# Recognition around an arginine on an Echinacea death domain-containing protein

An arginine stood at the centre of the binding site on this death domain-containing protein from Echinacea, projecting from a helix with valines and glutamates nearby. A 72-residue minibinder laid two helices across that surface. None of the binders described here was made or assayed, and both their structures and their binding outcomes were computed.

Target sequence: MAGPAEQDFDEILNRVAEDVTNESHIGNLGKALGFRQGPVSNYIKSNFRFGSVTSQGTLQMLRDWNQRTGRTGQGEMLREALIKANLQTVADDHLLTFGLCAPQTLQSTQPQPDPNLFVTENQIMHIARNLLSDFYSPLANALGFQYAEYENIKRKHLLDIKESTLEILHIWKQRSGGEHVVLEGALRQAECGRLAFTYKEA

Starting binder: GLSPRQRRYREVRRRRQRAARANGRAVARYLALLKAHRGKLSPEQKQRFYARMAPLNGRYDRLEAETRRLAA

The predicted pose of the binder on its target:
């Protein structure tokens, strides 16, 4: 059960979602929030079911982003994403106070995580280019994806394992931070042990 | 029939598979902990996980290297 502060931010997500129902706006916002085109297309479809326009898909996209991002700086990040998506009016209507405070003020006394603990985009791309197709499902499972999740991702990419693996790794990084020790363990669990040694050289 | 080298390969591969599952259980517990805490674990919780993984990774790596040698 979410606390009052989390419930307050979820209400902001709901209000933003009600103002972002146009397909191109959802697309632009999804890209700015770090989603790939495939998941964004699914969220868009959820808005346009049964011949009417709702905000259900947009709201789910924002909730998925919020769960993946965590609580630190979430308001500032959402405001920036809306501005990047050319939705500044929506940002000002619902997130104006986040634009008036420096995004880093609440974090200035907390140490930054060691960036060497986290996978880079080049390393994610290296894994996706080098993962044999038989290892997609075991790796996705080892990273905590349910069968339905990773099979839907594979079907969305028309069974393209490279694109599917890219999306799995990007979602995992957004959900969990992208720690090397987690990915190394998952690669070993999936019996991709050689890749567990080599991806860090990318 | 299997040669002695092929029998050893199969035995070492089975041990590697068990080591892989031990890695997986530790990772799964950590991912569940991350989810329960919305991605916000203390440095001490993270350090306990890293310390747990070091010997598990070492055992897997030794068995994986032996599997490669026997498969050559």
């Amino acid at each position: 059960m979410a606390g009052p502060a989390e419930q307050d931010f979820d209400e902001i997500l709901n209000r933003v979602a009600e103002d972002v129902t146009n397909e191109s706006h959802i697309g632009n916002l999804g890209k700015a929030l770090g989603f790939r085109q495939g998941p964004v297309s699914n969220y868009i479809k959820s808005n346009f079911r049964f011949g009417s326009v709702t905000s259900q898909g947009t709201l789910q996209m924002l909730r998925d982003w919020n769960q993946r991002t965590g609580r630190t700086g979430q308001g500032e990040m959402l405001r920036e994403a809306l501005i990047k998506a050319n939705l500044q009016t929506v940002a000002d209507d619902h997130l104006l106070t986040f634009g008036l405070c420096a995004p880093q003020t609440l974090q200035s006394t907390q140490p930054q995580p060691d960036p060497n603990l986290f996978v880079t985009e080049n390393q994610i791309m290296h894994i996706a280019r080098n993962l044999l197709s038989d290892f997609y499902s075991p790796l996705a499972n080892a990273l905590g994806f349910q069968y339905a999740e990773y099979e839907n991702i594979k079907r969305k990419h028309l069974l393209d394992i490279k694109e599917s693996t890219l999306e799995i790794l990007h979602i995992w990084k957004q959900r969990s931070g992208g720690e090397h020790v987690v990915l190394e363990g998952a690669l070993r669990q999936a019996e991709c042990g050689r890749l567990a040694f080599t991806y860090k050289e990318a | 029939g299997l040669s002695p080298r092929q029998r050893r390969y199969r035995e070492v591969r089975r041990r590697r598979q068990r080591a892989a599952r031990a890695n997986g259980r530790a990772v799964a517990r950590y991912l569940a902990l991350l989810k329960a805490h919305r991605g916000k674990l203390s440095p001490e919780q993270k350090q306990r996980f890293y310390a747990r993984m070091a010997p598990l990774n070492g055992r897997y790596d030794r068995l994986e290297a032996e599997t490669r040698r026997l498969a050559a």

The arginine was the target's R188, surrounded at the start by the binder's N23, N57, Y60 and D61. On one side, the binder's Y30, L31, F49, Y50 and M53 covered a patch formed by the target's L143, E179, V181 and V182. On the other, the binder's R16 paired with the target's E191.

Each trial altered the baseline, meaning the best design so far, and was compared with it. Residues numbered above 72 always belong to the target, and lower numbers belong to the binder unless stated otherwise.

## The flanks of R188 and the valine patch

Trial 1 combined F49M and D61E in the second helix. F49 had rested on V181 and V182, while D61 had formed a salt bridge with R188 and touched F197. With both changes built in, the target was predicted to find the binder a far looser partner. No reliable bound arrangement emerged, and the loss of the aromatic ring could not be separated from the lengthening of the acid.

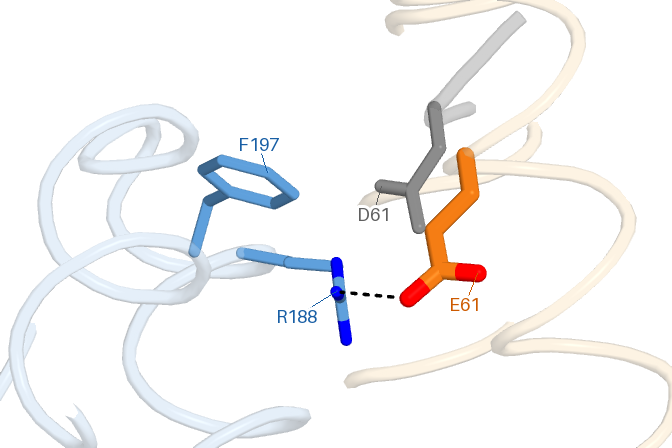
The D61E change beside R188 and F197, with the old side chain in gray, the new one in orange and the target's residues in blue. Each close-up shows one of several predicted models, with close polar atoms joined by dashes; the discussion ignores those that don't recur across predictions.

Trial 2 made D61M alone, replacing the acid that met R188 and F197 with a flexible, nonpolar side chain. The modelled association was about on par with the baseline, which stayed in place. M61 kept the contact with F197 but gave up the salt bridge. The binder shifted, bringing A20 against R188 and V27 against V182, while R16 parted from E191 and N57 no longer lay against R188. New packing may have offset the lost charge pairs.

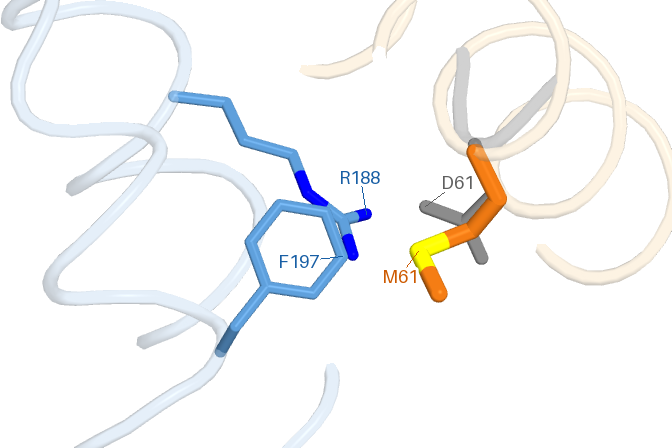
D61M with the target's R188 and F197, the old binder overlaid on the new pose.

Trial 3 paired N23I and L34K in the first helix. N23 had lain against R188, and L34 had only grazed S176 and E179. The variant's predicted binding paralleled the baseline, and the pair was not kept. In a shifted pose, I23 met G185 and R188, while K34 hydrogen-bonded to S176 and formed a salt bridge with E179. Such polar contacts may have done little more than repay the cost of displacing water.

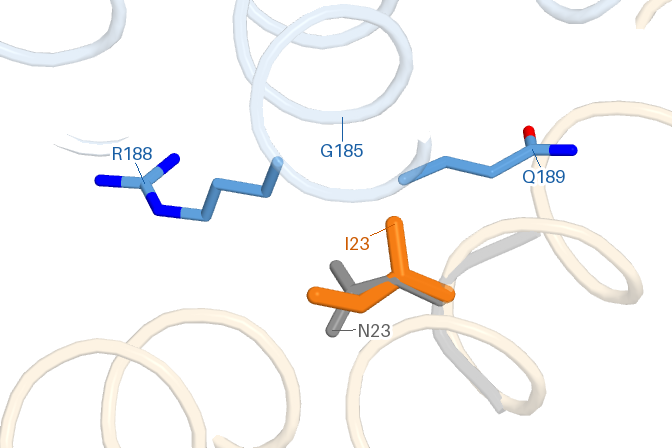
N23I beside the target's G185, R188 and Q189.

Trial 4 introduced L31Y and Y60P. L31 had nestled against L143 and V182, and Y60 had leaned on R188. The computed effect on binding was strongly unfavorable, and the binder could not be placed with confidence. Tyrosine may have crowded the leucine's niche, proline may have distorted the second helix, or both.

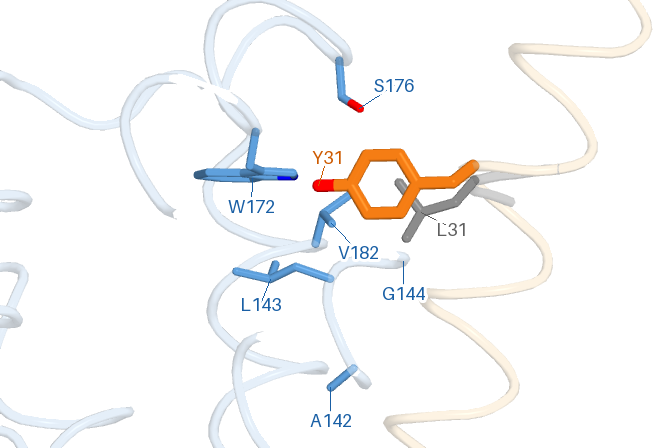
L31Y on the earlier pose, among target residues including L143, W172, S176 and V182.

Trial 5 replaced two tyrosines through Y30F and Y60I. Y30 had hydrogen-bonded to E179 and touched V182, while Y60 had flanked R188. According to the model, the pair likely had little effect on binding, so the baseline stood. The pose nevertheless moved: F30 met L100 and V182, and I60 had no lasting partner. R18 paired with the target's D19, A22 touched D93, and R25 approached the target's like-charged R15. F49 left V182, and N57 lost its hydrogen bond to R188. Gains and losses apparently balanced.

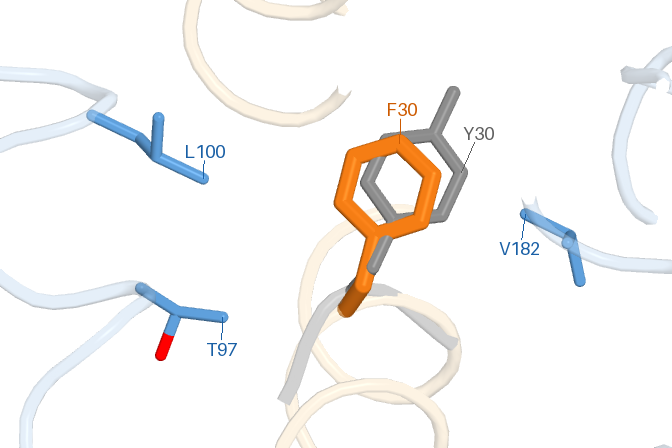
Y30F in the new pose, with the target's T97, L100 and V182.

Trial 6 made L31R, putting a charge where leucine had contacted L143 and V182. The target was expected to find this binder a much looser partner, and no dependable pose was obtained. Together with trial 4, this suggested that the nonpolar niche was ill suited to larger side chains with polar ends.

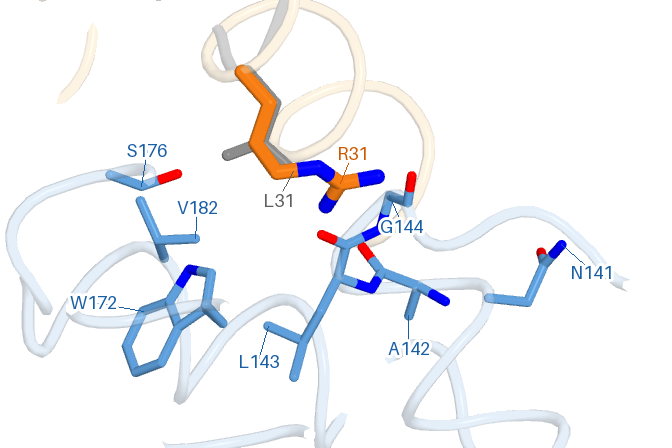
L31R on the earlier pose, near target residues including A142, L143, W172 and V182.

## The rim at E179 and V181

Trial 7 combined R38K, in the loop between the helices, with Y50T in the second helix. R38 had sat near the target's like-charged R71. Y50 had lain against E179 and V181, hydrogen-bonding to the glutamate. The predicted association was favored over the baseline, and both changes were carried forward. K38 made no persistent contact, and T50 only brushed V181. As the binder shifted, R68 came against R194 and N57 lost its hydrogen bond to R188. Either reduced repulsion or reduced bulk could have helped.

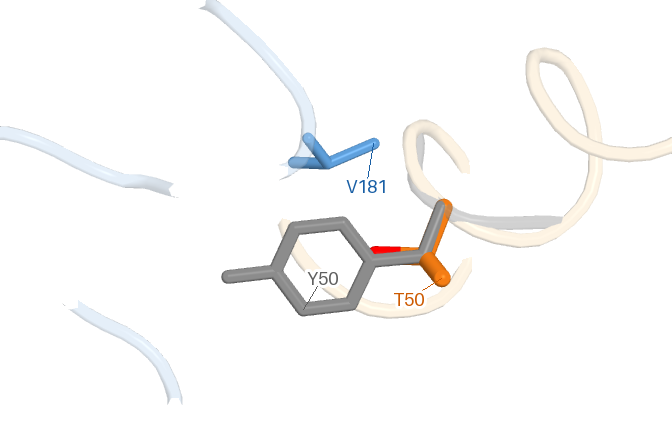
Y50T beside the target's V181, the old binder overlaid on the new pose.

Trial 8 made T50Y, restoring tyrosine where threonine had skimmed V181 while leaving K38 in place. The variant's modelled binding underperformed the baseline, so T50 stayed. Y50 regained its hydrogen bond to E179 and its contact with V181, but the pose moved and R68 no longer rested on R194. This isolated a benefit of threonine over tyrosine, perhaps because the ring made its local contacts at the expense of the binder's overall seating.

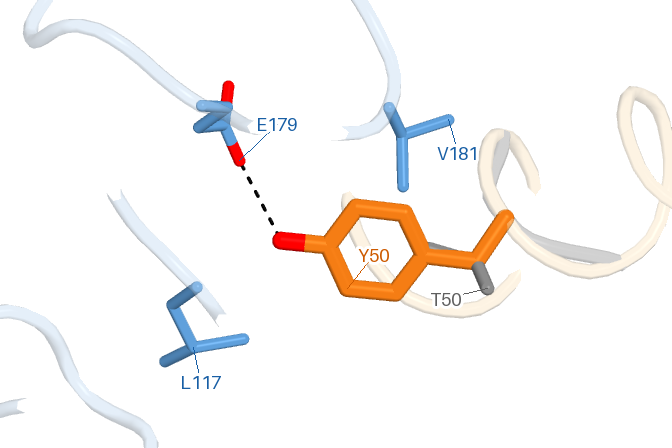
T50Y with the target's L117, E179 and V181.

## Along the binder's second helix

Trial 9 made D61T at the aspartate that paired with R188 and touched F197. The computed effect was severely unfavorable, leaving no trustworthy pose. Loss of charge was an incomplete explanation, since methionine had been tolerated here on the earlier baseline. Threonine, short and branched near the backbone, may have supplied neither aspartate's salt bridge nor methionine's nonpolar reach.

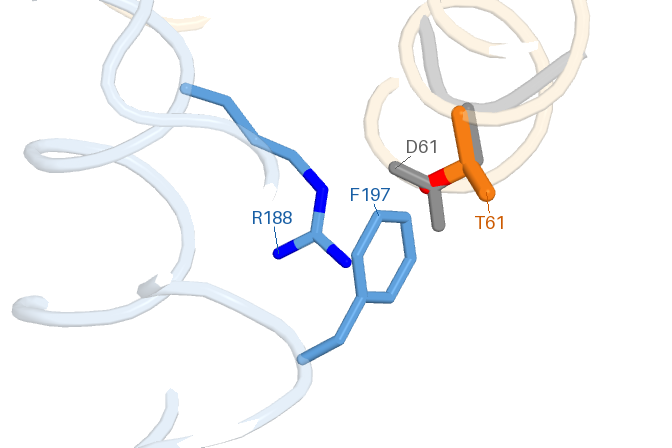
D61T on the earlier pose, beside the target's R188 and F197.

Trial 10 introduced Y60E, at a tyrosine that by then lay against both R188 and E191. By the model's account, the change likely diminished binding greatly, and the complex had no well-defined arrangement. Glutamate might have paired with R188, but it would also have sat near the acidic E191. Because isoleucine had been tolerated alongside Y30F, the added charge seemed a likelier cause than the missing ring alone.

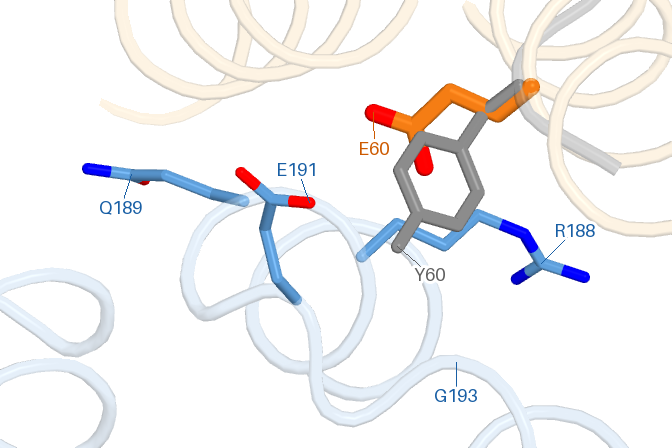
Y60E on the earlier pose, with the target's R188, Q189, E191 and G193.

Trial 11 made Q47N, shortening a glutamine that had no regular contact with the target. The target was predicted to find the binder an essentially unchanged partner, and Q47 was retained. N47 also stayed clear of the interface, which probably explained the indifference.

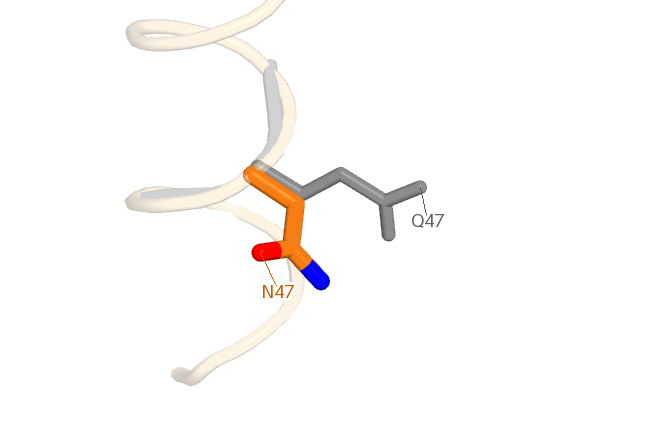
Q47N, with no target residue near enough to be drawn.

Trial 12 made E64L, where glutamate had only lightly met R194 and F197. For the binder carrying leucine, the computed association was favored over the baseline, and the change was adopted. L64 settled against G193. Glycine has no side chain and leaves its backbone accessible, so leucine plausibly covered a surface that the charged glutamate had used poorly.

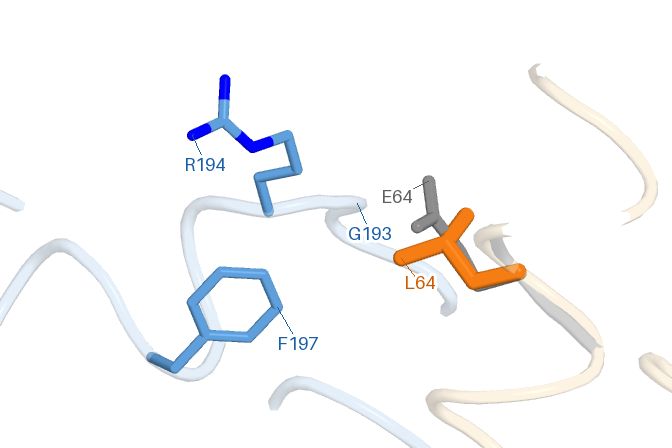
E64L beside the target's G193, R194 and F197.

Trial 13 made N57Q, lengthening an amide that rested against R188. The variant's predicted binding roughly paralleled the baseline, and N57 remained. Q57 kept the arginine contact and reached E184 with a hydrogen bond, while N23 came against R188. The additions may have been offset by the cost of ordering a longer polar side chain.

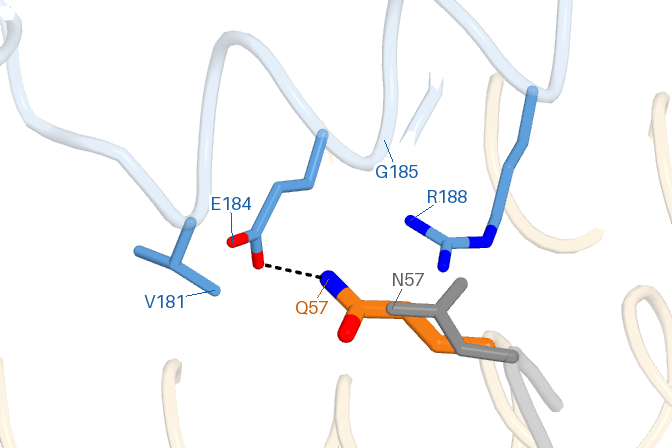
N57Q among the target's V181, E184, G185 and R188.

## From E191 to the surface around G185

Trial 14 applied Y60E to the baseline that now carried L64. Here Y60 had contacted R188 and E191 and also hydrogen-bonded to the latter. The modelled effect was again strongly unfavorable, with no credible placement of the binder. Exchanging a hydrogen-bond donor for a negative charge beside E191 probably turned attraction into repulsion.

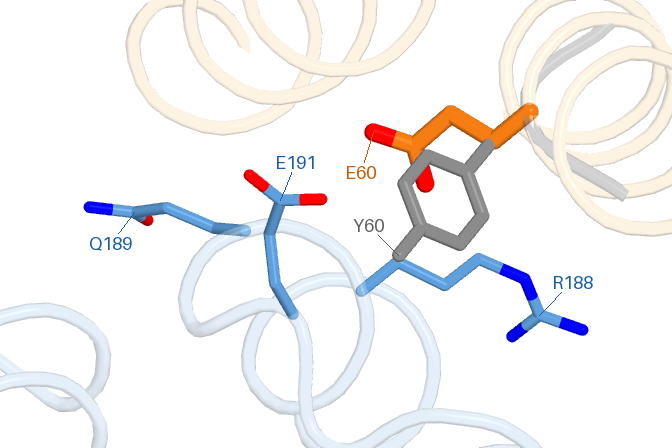
Y60E on the earlier pose, next to the target's R188, Q189 and E191.

Trial 15 combined R16N and A20N in the first helix. R16 had formed a salt bridge with E191, and A20 had fitted against Q189 and E191. The model indicated that the pair likely weakened binding sharply, and it gave no secure pose. The salt bridge had been lost without net cost in trial 2, so crowding at position 20 was a plausible contributor, although neither change was tried alone.

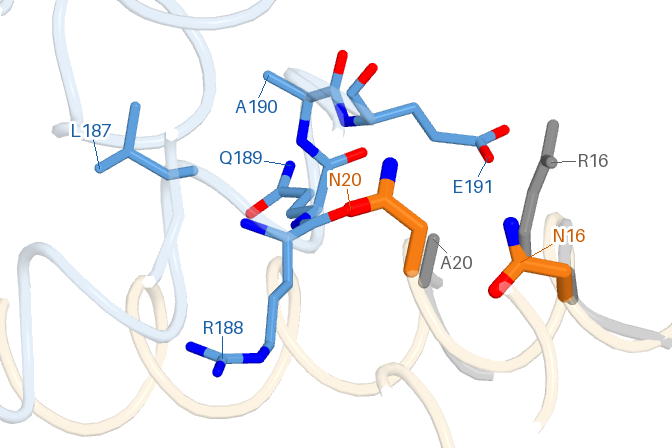
A20N and R16N on the earlier pose, along the target's L187 through E191.

Trial 16 made N57D, turning the amide beside R188 into an acid of similar size. With aspartate engineered in, the target was predicted to find the binder a far looser partner. No bound geometry could be trusted, but the nearby E184 suggested a reason: an acid approaching the arginine from this position would also have approached a like charge.

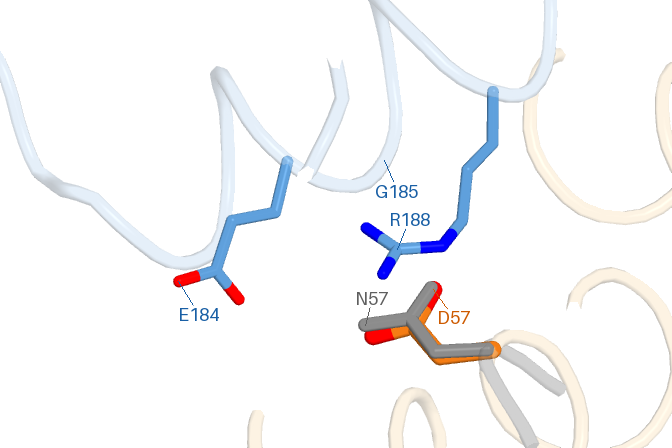
N57D on the earlier pose, with the target's E184, G185 and R188.

Trial 17 made N23I alone. In this baseline, N23 had only glancing contact with G185, R188 and Q189. The computed association was favored over the baseline, and isoleucine was carried forward. I23 lay against G185 and R188, probably covering the glycine's exposed backbone and the arginine's nonpolar stem. The same change had brought no net gain in trial 3, where either L34K or the different baseline may have masked it.

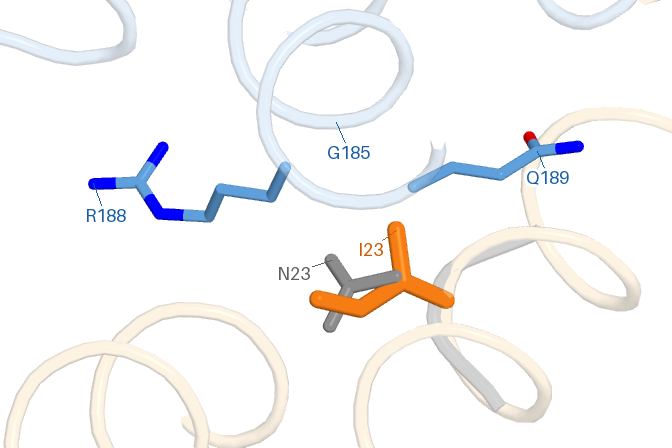
N23I with the target's G185, R188 and Q189, the old binder overlaid on the new pose.

Trial 18 paired T50I with N57D. T50 had scarcely reached V181, and N57 had rested on R188. The variant's predicted binding underperformed the baseline, and neither change was kept. I50 made fuller contact with V181, while D57 formed a salt bridge with R188 but sat close to E184. That repulsion fitted the reading of trial 16, although the separate effect of isoleucine remained unknown.

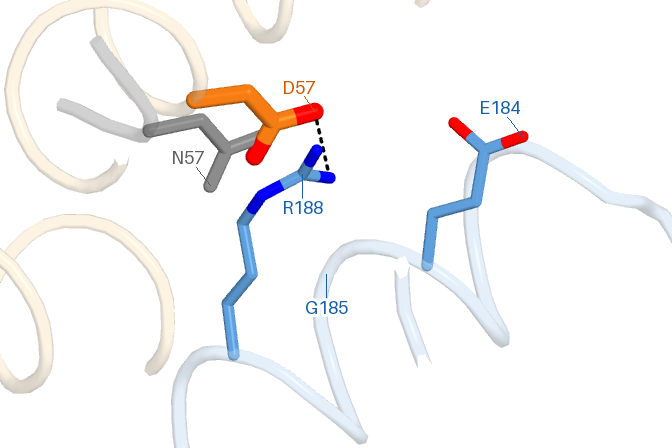
N57D beside the target's E184, G185 and R188.

## The whole interface

The best design overall came from trial 17 and differed from the start by N23I, R38K, Y50T and E64L. Its predicted binding was far better than that of the starting binder, and its interface was modelled with confidence.

Final binder: GLSPRQRRYREVRRRRQRAARAIGRAVARYLALLKAHKGKLSPEQKQRFTARMAPLNGRYDRLLAETRRLAA

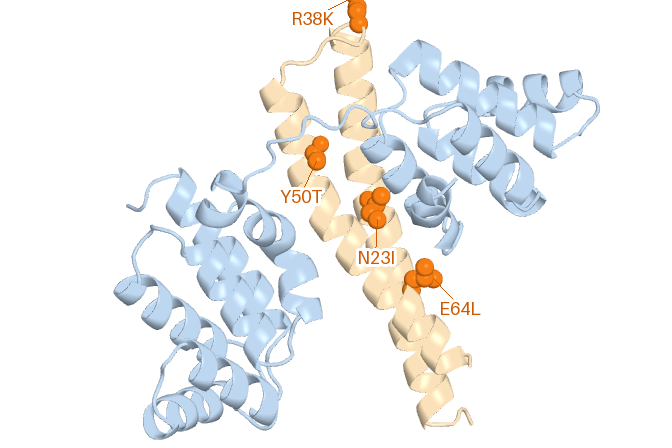
The final complex, with the target in pale blue, the binder in pale orange and the side chains that differ from the start as orange spheres.

The predictions favored a binder that enclosed the target's R188 with varied chemistry: isoleucine at position 23, a neutral amide at 57, tyrosine at 60 and aspartate at 61, where methionine was also tolerated. They rewarded aliphatic side chains over the target's glycines, with I23 on G185 and L64 on G193, and preferred threonine to tyrosine at position 50. The best design also retained Y30, L31, F49 and M53 over the patch of L143, V181 and V182, along with R16 and the small A20 beside E191.

The predictions disfavored acids at binder positions 57 and 60, probably because E184 and E191 flanked the arginine, as well as arginine at 31 and threonine at 61. The pairs F49M with D61E, L31Y with Y60P, and R16N with A20N were also costly, though no single member could be blamed. Added hydrogen bonds and salt bridges repeatedly brought no predicted gain, and the clearest benefits came from placing nonpolar side chains where polar ones had made only slight contact.